# Substitutions in a minibinder against a PadR-family regulator

The binder covered two largely helical patches on its target, a transcription regulator PadR C-terminal domain-containing protein from Gammaproteobacteria. One mixed charged side chains with valine, leucine and tryptophan, and the other was mostly hydrophobic.

Target sequence: MRWIVAEKKTYQVEQLGRIELASWMTQQSEPAQLRDDLMVRLRAEAQLGNNQILPELLRHLGLHQEKLKLYQTIYDKDFKDSDDLNNRVLYIHKMILELGITMETEWIKWLEQVIPQLKLFAQDNVSGE

Starting 72-residue minibinder: DDDSDENIKLLEKLLEAAEKAGDDKATGFVLEMLKLAQDPTLLPFFTRQVVQSFMKRAEKMSSKLSAEIRKV

Predicted structure:
């Protein structure tokens, strides 16, 4: 009866995995640390008085725009018109992705504000403002 | 996403190690982690730090598995 033994073993493995996941999820964790090299580099630019960060800021803007496009595509496909008020699992999935979309949106907003101003400061320095 | 693919490959290696160690508890745990790692809603959040948290817990489960993890 090897197939019966294999099915029983598979069920046991799945139950052990679920128990361990349940234990893991109750462990305390710390909020994500916002110790971003980009912010340290930007602050260093102010300390050194140089204008070298713009290419990296532009690169990060592009990366966040691509992430937002991907996440928004998933959201529009699976969640945009969903009825999540009567489905706990769907609500959880939807809210997790919405936070990711919000975070990328705020990164883009901040970068779109900062980049033009830093370009103006670089131009004013050259023109002798 | 390149980071997502790398995390999945690492978890697949960890699964193989858990199966070789004969550790049903670790095998089951890594299978649940693989389900989470492949969930599109977690793309913004399934980072290397999360994988490291899984590996740290897996190491505590079994000395056999800890030895297999260090080979990787």
């Amino acid at each position: 009866m090897r197939w019966i033994v294999a099915e029983k073993k598979t069920y046991q493995v799945e139950q052990l995995g679920r128990i361990e996941l349940a234990s893991w999820m109750t462990q305390q964790s710390e909020p994500a640390q916002l110790r971003d090299d980009l912010m340290v580099r930007l602050r260093a630019e102010a300390q050194l008085g140089n204008n070298q960060i713009l290419p990296e800021l532009l690169r990060h803007l592009g990366l966040h725009q691509e992430k937002l496009k991907l996440y928004q595509t998933i959201y529009d496909k699976d969640f945009k018109d969903s009825d999540d008020l009567n489905n706990r699992v769907l609500y959880i999935h939807k809210m997790i992705l919405e936070l990711g979309i919000t975070m990328e949106t705020e990164w883009i907003k901040w970068l779109e504000q900062v980049i033009p101003q830093l370009k103006l400061f670089a131009q004013d320095n050259v023109s002798g403002e | 996403d390149d980071d997502s693919d790398e995390n999945i490959k690492l978890l697949e290696k960890l699964l193989e190690a858990a199966e070789k160690a004969g550790d049903d508890k670790a095998t089951g745990f890594v299978l649940e982690m693989l389900k989470l790692a492949q969930d599109p809603t977690l793309l913004p959040f399934f980072t290397r730090q999360v994988v490291q948290s899984f590996m740290k817990r897996a190491e505590k489960m079994s000395s056999k598995l800890s030895a297999e993890i260090r080979k990787v």

Binder helices 2 and 3 met the first patch, around target Glu20, Leu21 and Trp24. The loop between them met the second, around target Tyr71 and Ile96. All structures and outcomes were computational predictions, and none was measured. Residues below belong to the binder unless assigned to the target.

## Step 1: Lys25 to Ala, Phe54 to Arg

Lys25 in helix 2 grazed target Leu16 and Glu20, and Phe54 in helix 3 rested on target Trp24. Owing to these substitutions, the complex was predicted to weaken, and the starting design remained the running best. The variant could not be placed reliably, leaving no contacts to interpret.

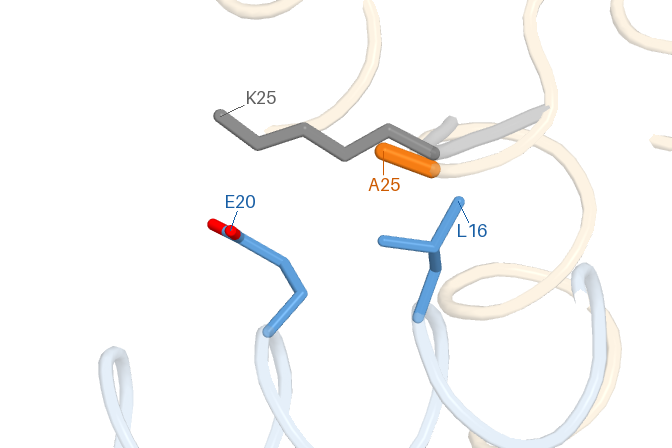
Lys25 to Ala near target Leu16 and Glu20, with the old side chain gray, the new one orange and target residues blue. The close-ups each come from a single predicted structure, whose polar contacts are dashed; the text follows the consensus of the predictions, so the two can differ.

## Step 2: Glu32 to Ile, Asp39 to Asn, Phe54 to Ile

Glu32 in helix 2 lay against target Gly17, Arg18 and Leu21, loop residue Asp39 brushed target His93, and Phe54 met target Trp24. Relative to the running best, predicted binding deteriorated sharply, and the set was dropped. No dependable binding arrangement emerged. Removing an acid beside target Arg18 may have contributed.

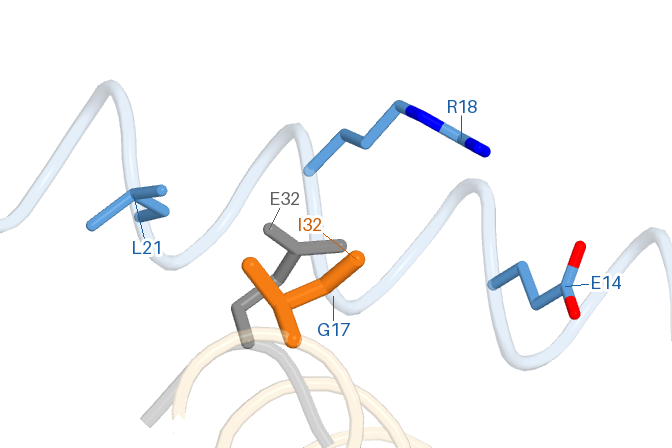
Glu32 to Ile beside target Glu14, Gly17, Arg18 and Leu21.

## Step 3: Thr27 to Val, Phe29 to Tyr, Thr41 to His

In helix 2, Thr27 touched target Val13, and Phe29 touched target Glu20, Leu21 and Trp24. Loop residue Thr41 met target Phe79, His93 and Leu97. Predicted affinity improved, and this variant became the running best.

Val27 still met target Val13, while Tyr29 kept only target Glu20. His41 retained the threonine's partners and added hydrogen bonds to target Asp78 and His93. Leu43 gained target Tyr71, and Ser53 lost its hydrogen bond to target Trp24. Histidine's longer polar reach and valine's hydrophobic match were both plausible benefits, but neither was isolated.

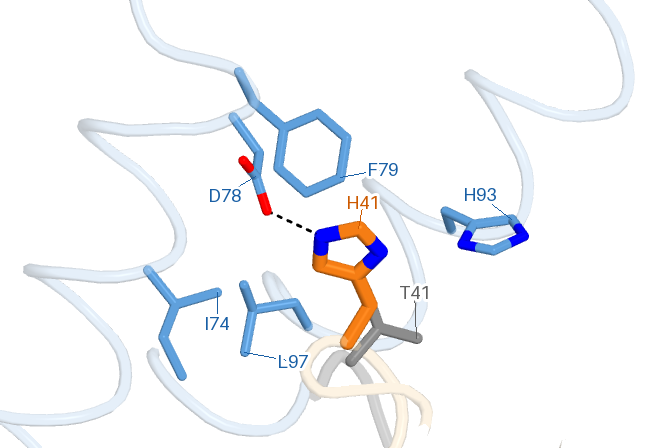
Thr41 to His among target Ile74, Asp78, Phe79, His93 and Leu97.

## Step 4: Pro40 to Arg

Loop residue Pro40 rested on target Ile74. Owing to this substitution, the modelled complex strengthened, and Arg40 was carried forward. It kept that contact and formed a salt bridge with target Asp78, while Leu42 gained target Ile96. Arginine probably suited the site because its aliphatic stem could pack while its tip reached the acid, outweighing repulsion from nearby target Lys77.

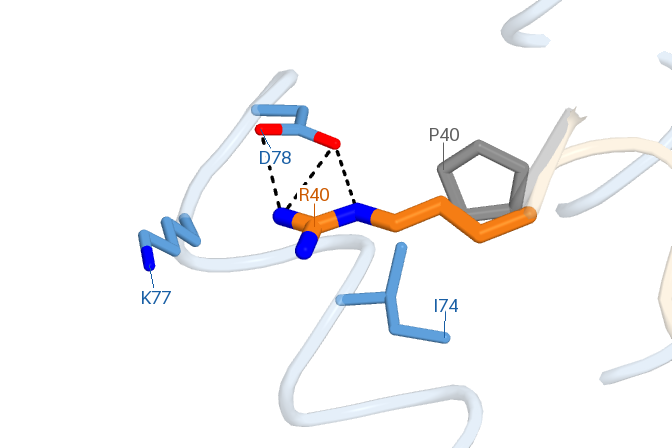
Pro40 to Arg beside target Ile74, Lys77 and Asp78.

## Step 5: Lys25 to Ala, Phe54 to Arg, Lys60 to Ser

Lys25 now formed a salt bridge with target Glu20, Phe54 touched target Trp24, and Lys60 in helix 3 had no stable partner. Predicted affinity diminished versus the running best, which was retained. Ala25 only grazed target Leu16 and Glu20. Arg54 lay against target Trp24, which Arg57 no longer touched. Either the missing salt bridge or this rearrangement could have been responsible.

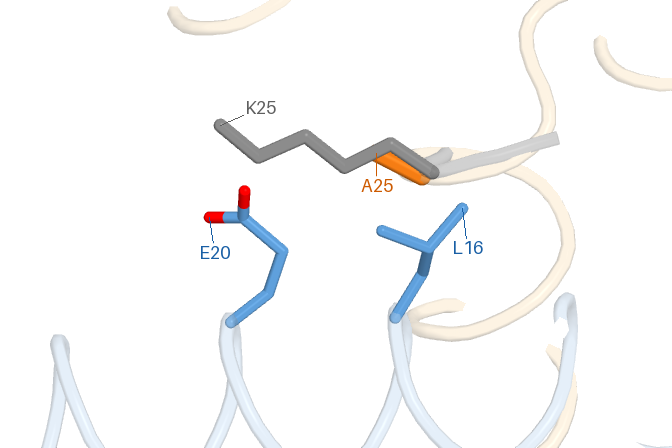
Lys25 to Ala beside target Leu16 and Glu20.

## Step 6: Leu42 to Trp, Phe45 to Leu

In the loop, Leu42 touched target Ile96, and Phe45 spanned target Ile96, Leu99, Gly100 and Met103. Computed binding deteriorated greatly, and the pair was discarded. Trp42 reached target His93 and Ile96, but Leu45 kept only target Ile96. Arg40 also lost target Ile74, and Leu43 lost target Leu70. Leucine probably covered the shallow surface at the glycine less well than a flat ring, although the bulky tryptophan may also have shifted the loop.

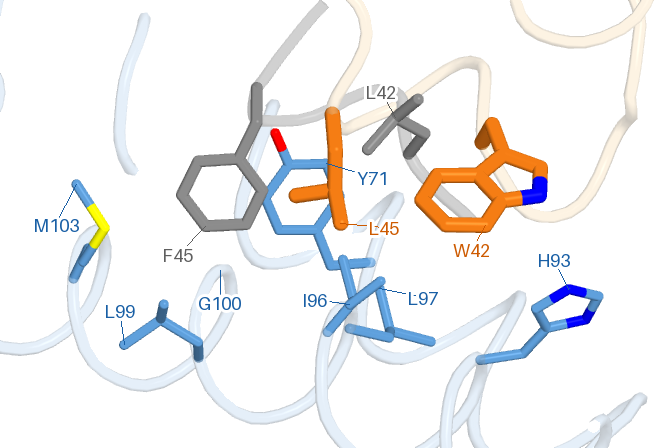
Phe45 to Leu and Leu42 to Trp near target His93, Ile96, Leu99, Gly100 and Met103.

## Step 7: Glu16 to Lys

Glu16 in helix 1 made no lasting contact with the target. Predicted affinity diminished versus the running best, so glutamate stayed. Lys16 likewise had no partner, and the contacts did not explain the result.

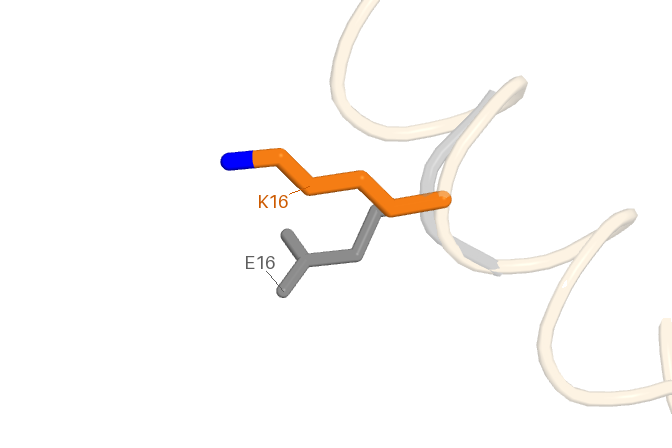
Glu16 to Lys, with no target residue near enough to draw.

## Step 8: Arg40 to Ala, His41 to Asn

Arg40 engaged target Ile74 and Asp78, while His41 engaged target Asp78, Phe79, His93 and Leu97. With these substitutions, the modelled complex weakened, and neither was kept. Ala40 and Asn41 made no persistent target contacts, suggesting that the smaller side chains could not sustain the network around target Asp78.

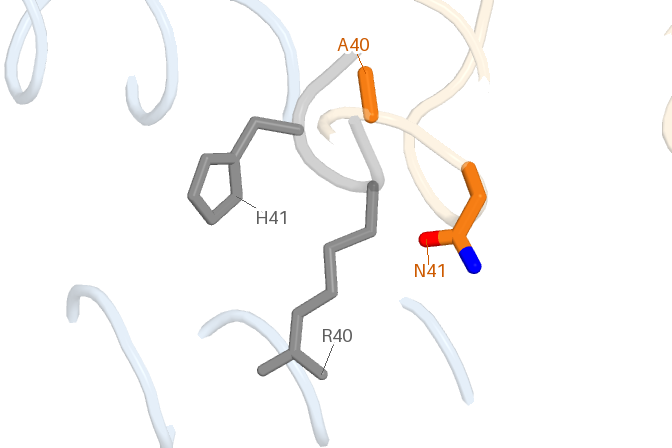
His41 to Asn and Arg40 to Ala, with the old binder overlaid on the new pose and no target residue near enough to draw.

## Step 9: Glu32 to Arg, Leu36 to Met

In helix 2, Glu32 met target Gly17, Arg18 and Leu21, and Leu36 grazed target Leu21. Predicted binding deteriorated, leaving the running best unchanged. Met36 settled against target Leu21, and Arg32 made a salt bridge with target Glu14 and a hydrogen bond to its backbone. However, Arg32 sat near the like charge of target Arg18, and Leu42 lost target Ile96. These costs may have outweighed the added contacts.

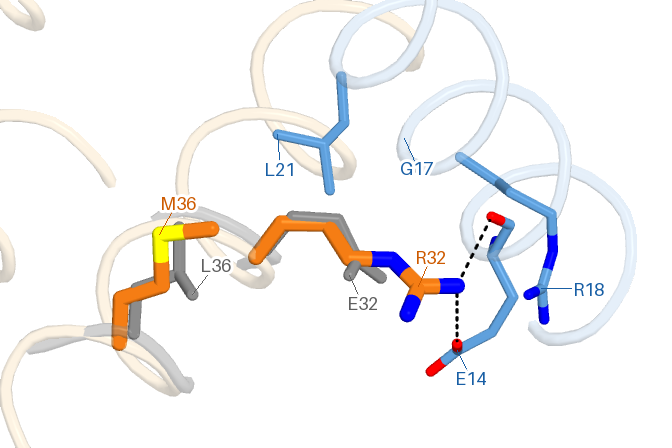
Glu32 to Arg and Leu36 to Met beside target Glu14, Gly17, Arg18 and Leu21.

## Step 10: Asp24 to Tyr, Arg40 to Glu, Phe45 to Gln

Asp24 in helix 2 touched target Val13, Arg40 paired with target Asp78, and Phe45 covered the surface around target Gly100. Expected affinity fell far below that of the running best, which stood. The binder's placement became uncertain. An acid facing target Asp78 and a polar amide on a hydrophobic surface were both likely liabilities.

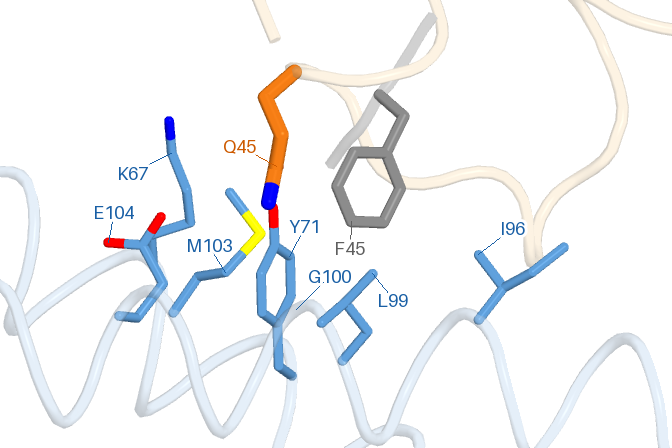
Phe45 to Gln near target Tyr71, Ile96, Leu99, Gly100 and Met103.

## Step 11: Asp23 to Asn, Phe54 to Ile

Loop residue Asp23 had no stable target partner, and Phe54 rested on target Trp24. Owing to this pair, the complex was predicted to strengthen, and both were carried forward. Neither new residue held a target contact, but Met33 in helix 2 gained target Trp24. Removing the phenyl ring may have made room for the methionine, though Asn23 could also have contributed. Ile54 had also appeared in step 2, with different companions and an earlier background.

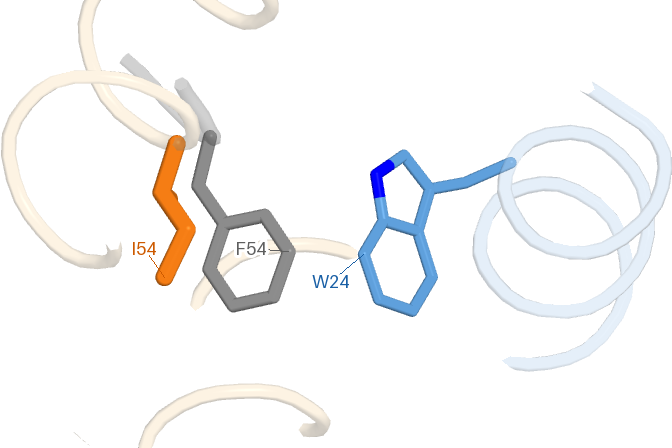
Phe54 to Ile near target Trp24.

## Step 12: Met33 to Phe, Leu43 to Phe

Met33 touched target Leu21 and Trp24, and loop residue Leu43 touched target Leu70 and Tyr71. Relative to the running best, modelled binding deteriorated sharply, and the pair was dropped. Phe33 kept both partners, but Phe43 kept only target Tyr71. Despite gains in helix 3, Tyr29 lost target Leu21, and His41 lost its packing against target Asp78 and its hydrogen bond to target His93. The rigid rings may have displaced their neighbours.

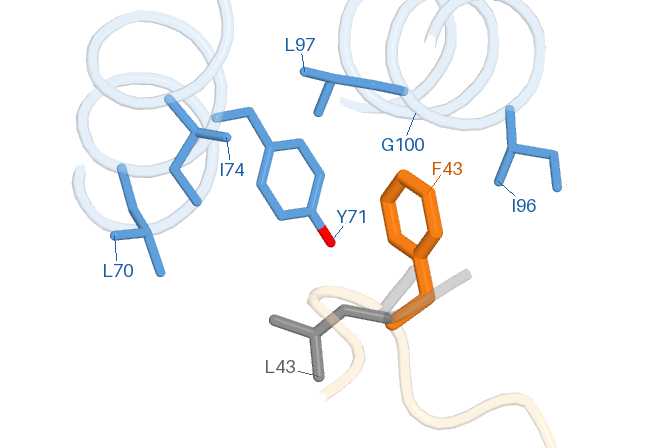
Leu43 to Phe near target Leu70, Tyr71, Ile74 and Leu97.

## Step 13: Lys25 to Ala, Ile54 to Arg

Lys25 lay against target Glu20, while Ile54 had no steady partner. Predicted affinity diminished greatly, and the running best was retained. Ala25 only skimmed the target. Arg54 met target Trp24, and Met33 lost both target Leu21 and Trp24, suggesting that arginine competed with the methionine's hydrophobic packing.

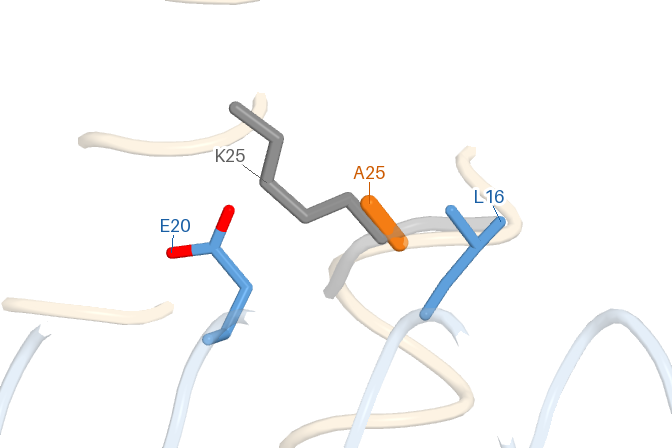
Lys25 to Ala near target Leu16 and Glu20.

## Step 14: Asp2 to Ser, Gln38 to Asn, Ile54 to Arg

Asp2 in helix 1, Gln38 in helix 2 and Ile54 all lacked lasting target contacts. With these substitutions, the modelled complex weakened greatly, and none was kept. Of the new residues, only Arg54 reached the target, at Trp24. Met33 again lost both partners, and Glu32 lost target Arg18. Because Lys25 was retained, this pointed toward Arg54 without isolating it.

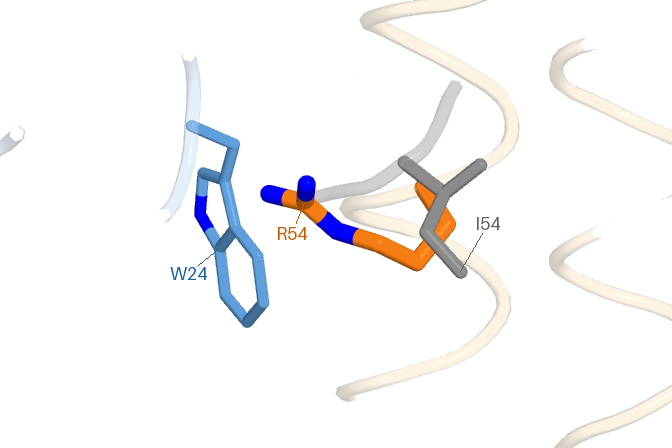
Ile54 to Arg beside target Trp24.

## Step 15: Ile54 to Arg, Lys60 to Ser

Neither original helix 3 residue steadily touched the target. Computed binding deteriorated steeply relative to the running best, which stood. Ser60 found no partner, and Arg54 lay on target Trp24. Met33 lost both its contacts, and Arg57 lost its hydrogen bond to target Ser23. A salt bridge gained between Lys25 and target Glu20 apparently could not compensate.

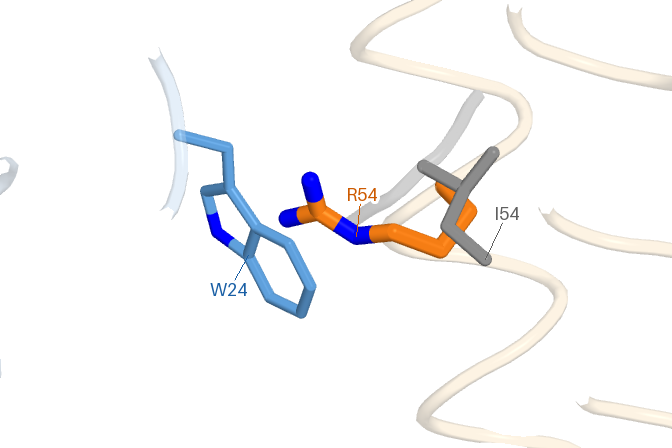
Ile54 to Arg near target Trp24.

## Step 16: Glu16 to Lys, Lys25 to Ala, Ile54 to Arg

Of the original residues, only Lys25 held a target contact, with Glu20. Predicted affinity fell far below that of the running best, and the set was discarded. Ala25 met target Leu16 and Arg54 met target Trp24, but Tyr29 and Met33 lost target Leu21, and Glu32 lost target Arg18. Loosening of helix 2 probably contributed, and Lys16 had already been unfavourable alone.

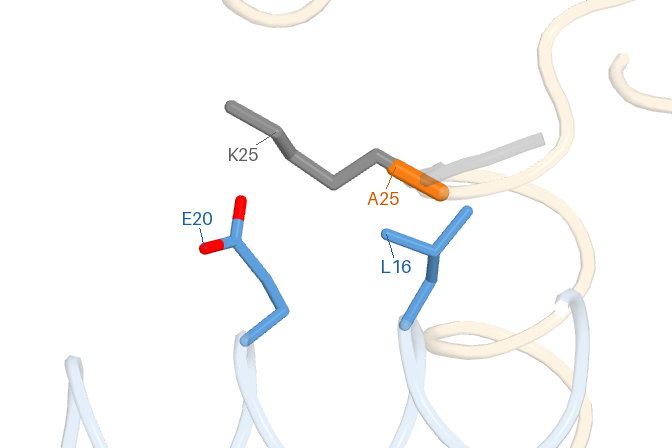
Lys25 to Ala beside target Leu16 and Glu20.

## Step 17: Lys25 to Ala, Arg40 to Pro, Ile54 to Arg

Lys25 touched target Glu20, Arg40 engaged target Ile74 and Asp78, and Ile54 had no stable partner. Owing to these substitutions, the complex was predicted to weaken greatly, and none was adopted. Pro40 kept target Ile74 without the salt bridge, and Ala25 made only glancing contacts. Arg54 met target Trp24, while Met33 lost both partners and Glu32 lost target Arg18. Both patches appeared to suffer.

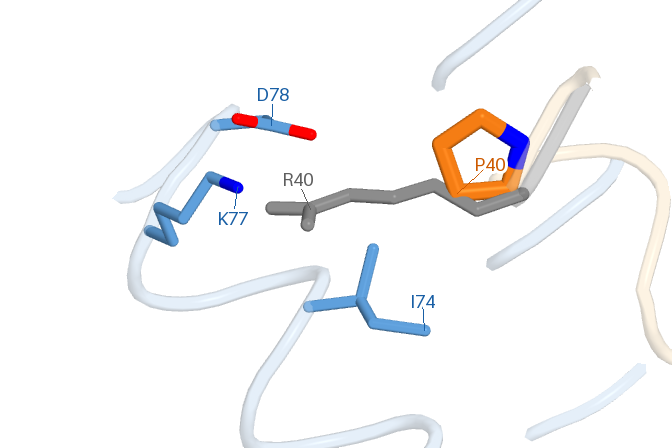
Arg40 to Pro beside target Ile74, Lys77 and Asp78.

## The final design and the target's preferences

The overall best came from step 11, and its predicted binding was far better than that of the starting design. It carried Asn23, Val27, Tyr29, Arg40, His41 and Ile54, with a confidently modelled interface.

Final sequence: DDDSDENIKLLEKLLEAAEKAGNDKAVGYVLEMLKLAQDRHLLPFFTRQVVQSIMKRAEKMSSKLSAEIRKV

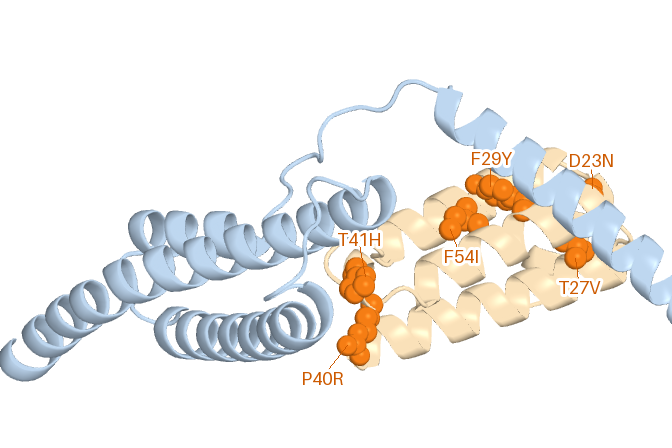
The whole final complex, with the target pale blue, the binder pale orange and side chains that differ from the start as orange spheres.

In the binder loop, the predictions favoured Arg40 and His41 as polar partners for target Asp78, with only Arg40 shown to help on its own. Beside them, Leu42, Leu43, Pro44 and aromatic Phe45 covered the hydrophobic surface around target Tyr71, Ile96 and Gly100.

At the other patch, the predictions favoured flexible, hydrophobic Met33 on target Leu21 and Trp24, with compact Ile54 standing clear. Asp24 and Arg57 formed salt bridges with target Lys9 and Glu20, respectively, and Glu32 lay beside target Arg18. Val27 covered target Val13, while Lys25, Tyr29 and Met61 surrounded target Glu20.

The predictions disfavoured every variant carrying Arg54, as well as those that reversed the charge at binder positions 16, 32 or 40, replaced Phe45, or put bulky rings at 33, 42 and 43. Apart from Lys16, these cautions rested on combined substitutions.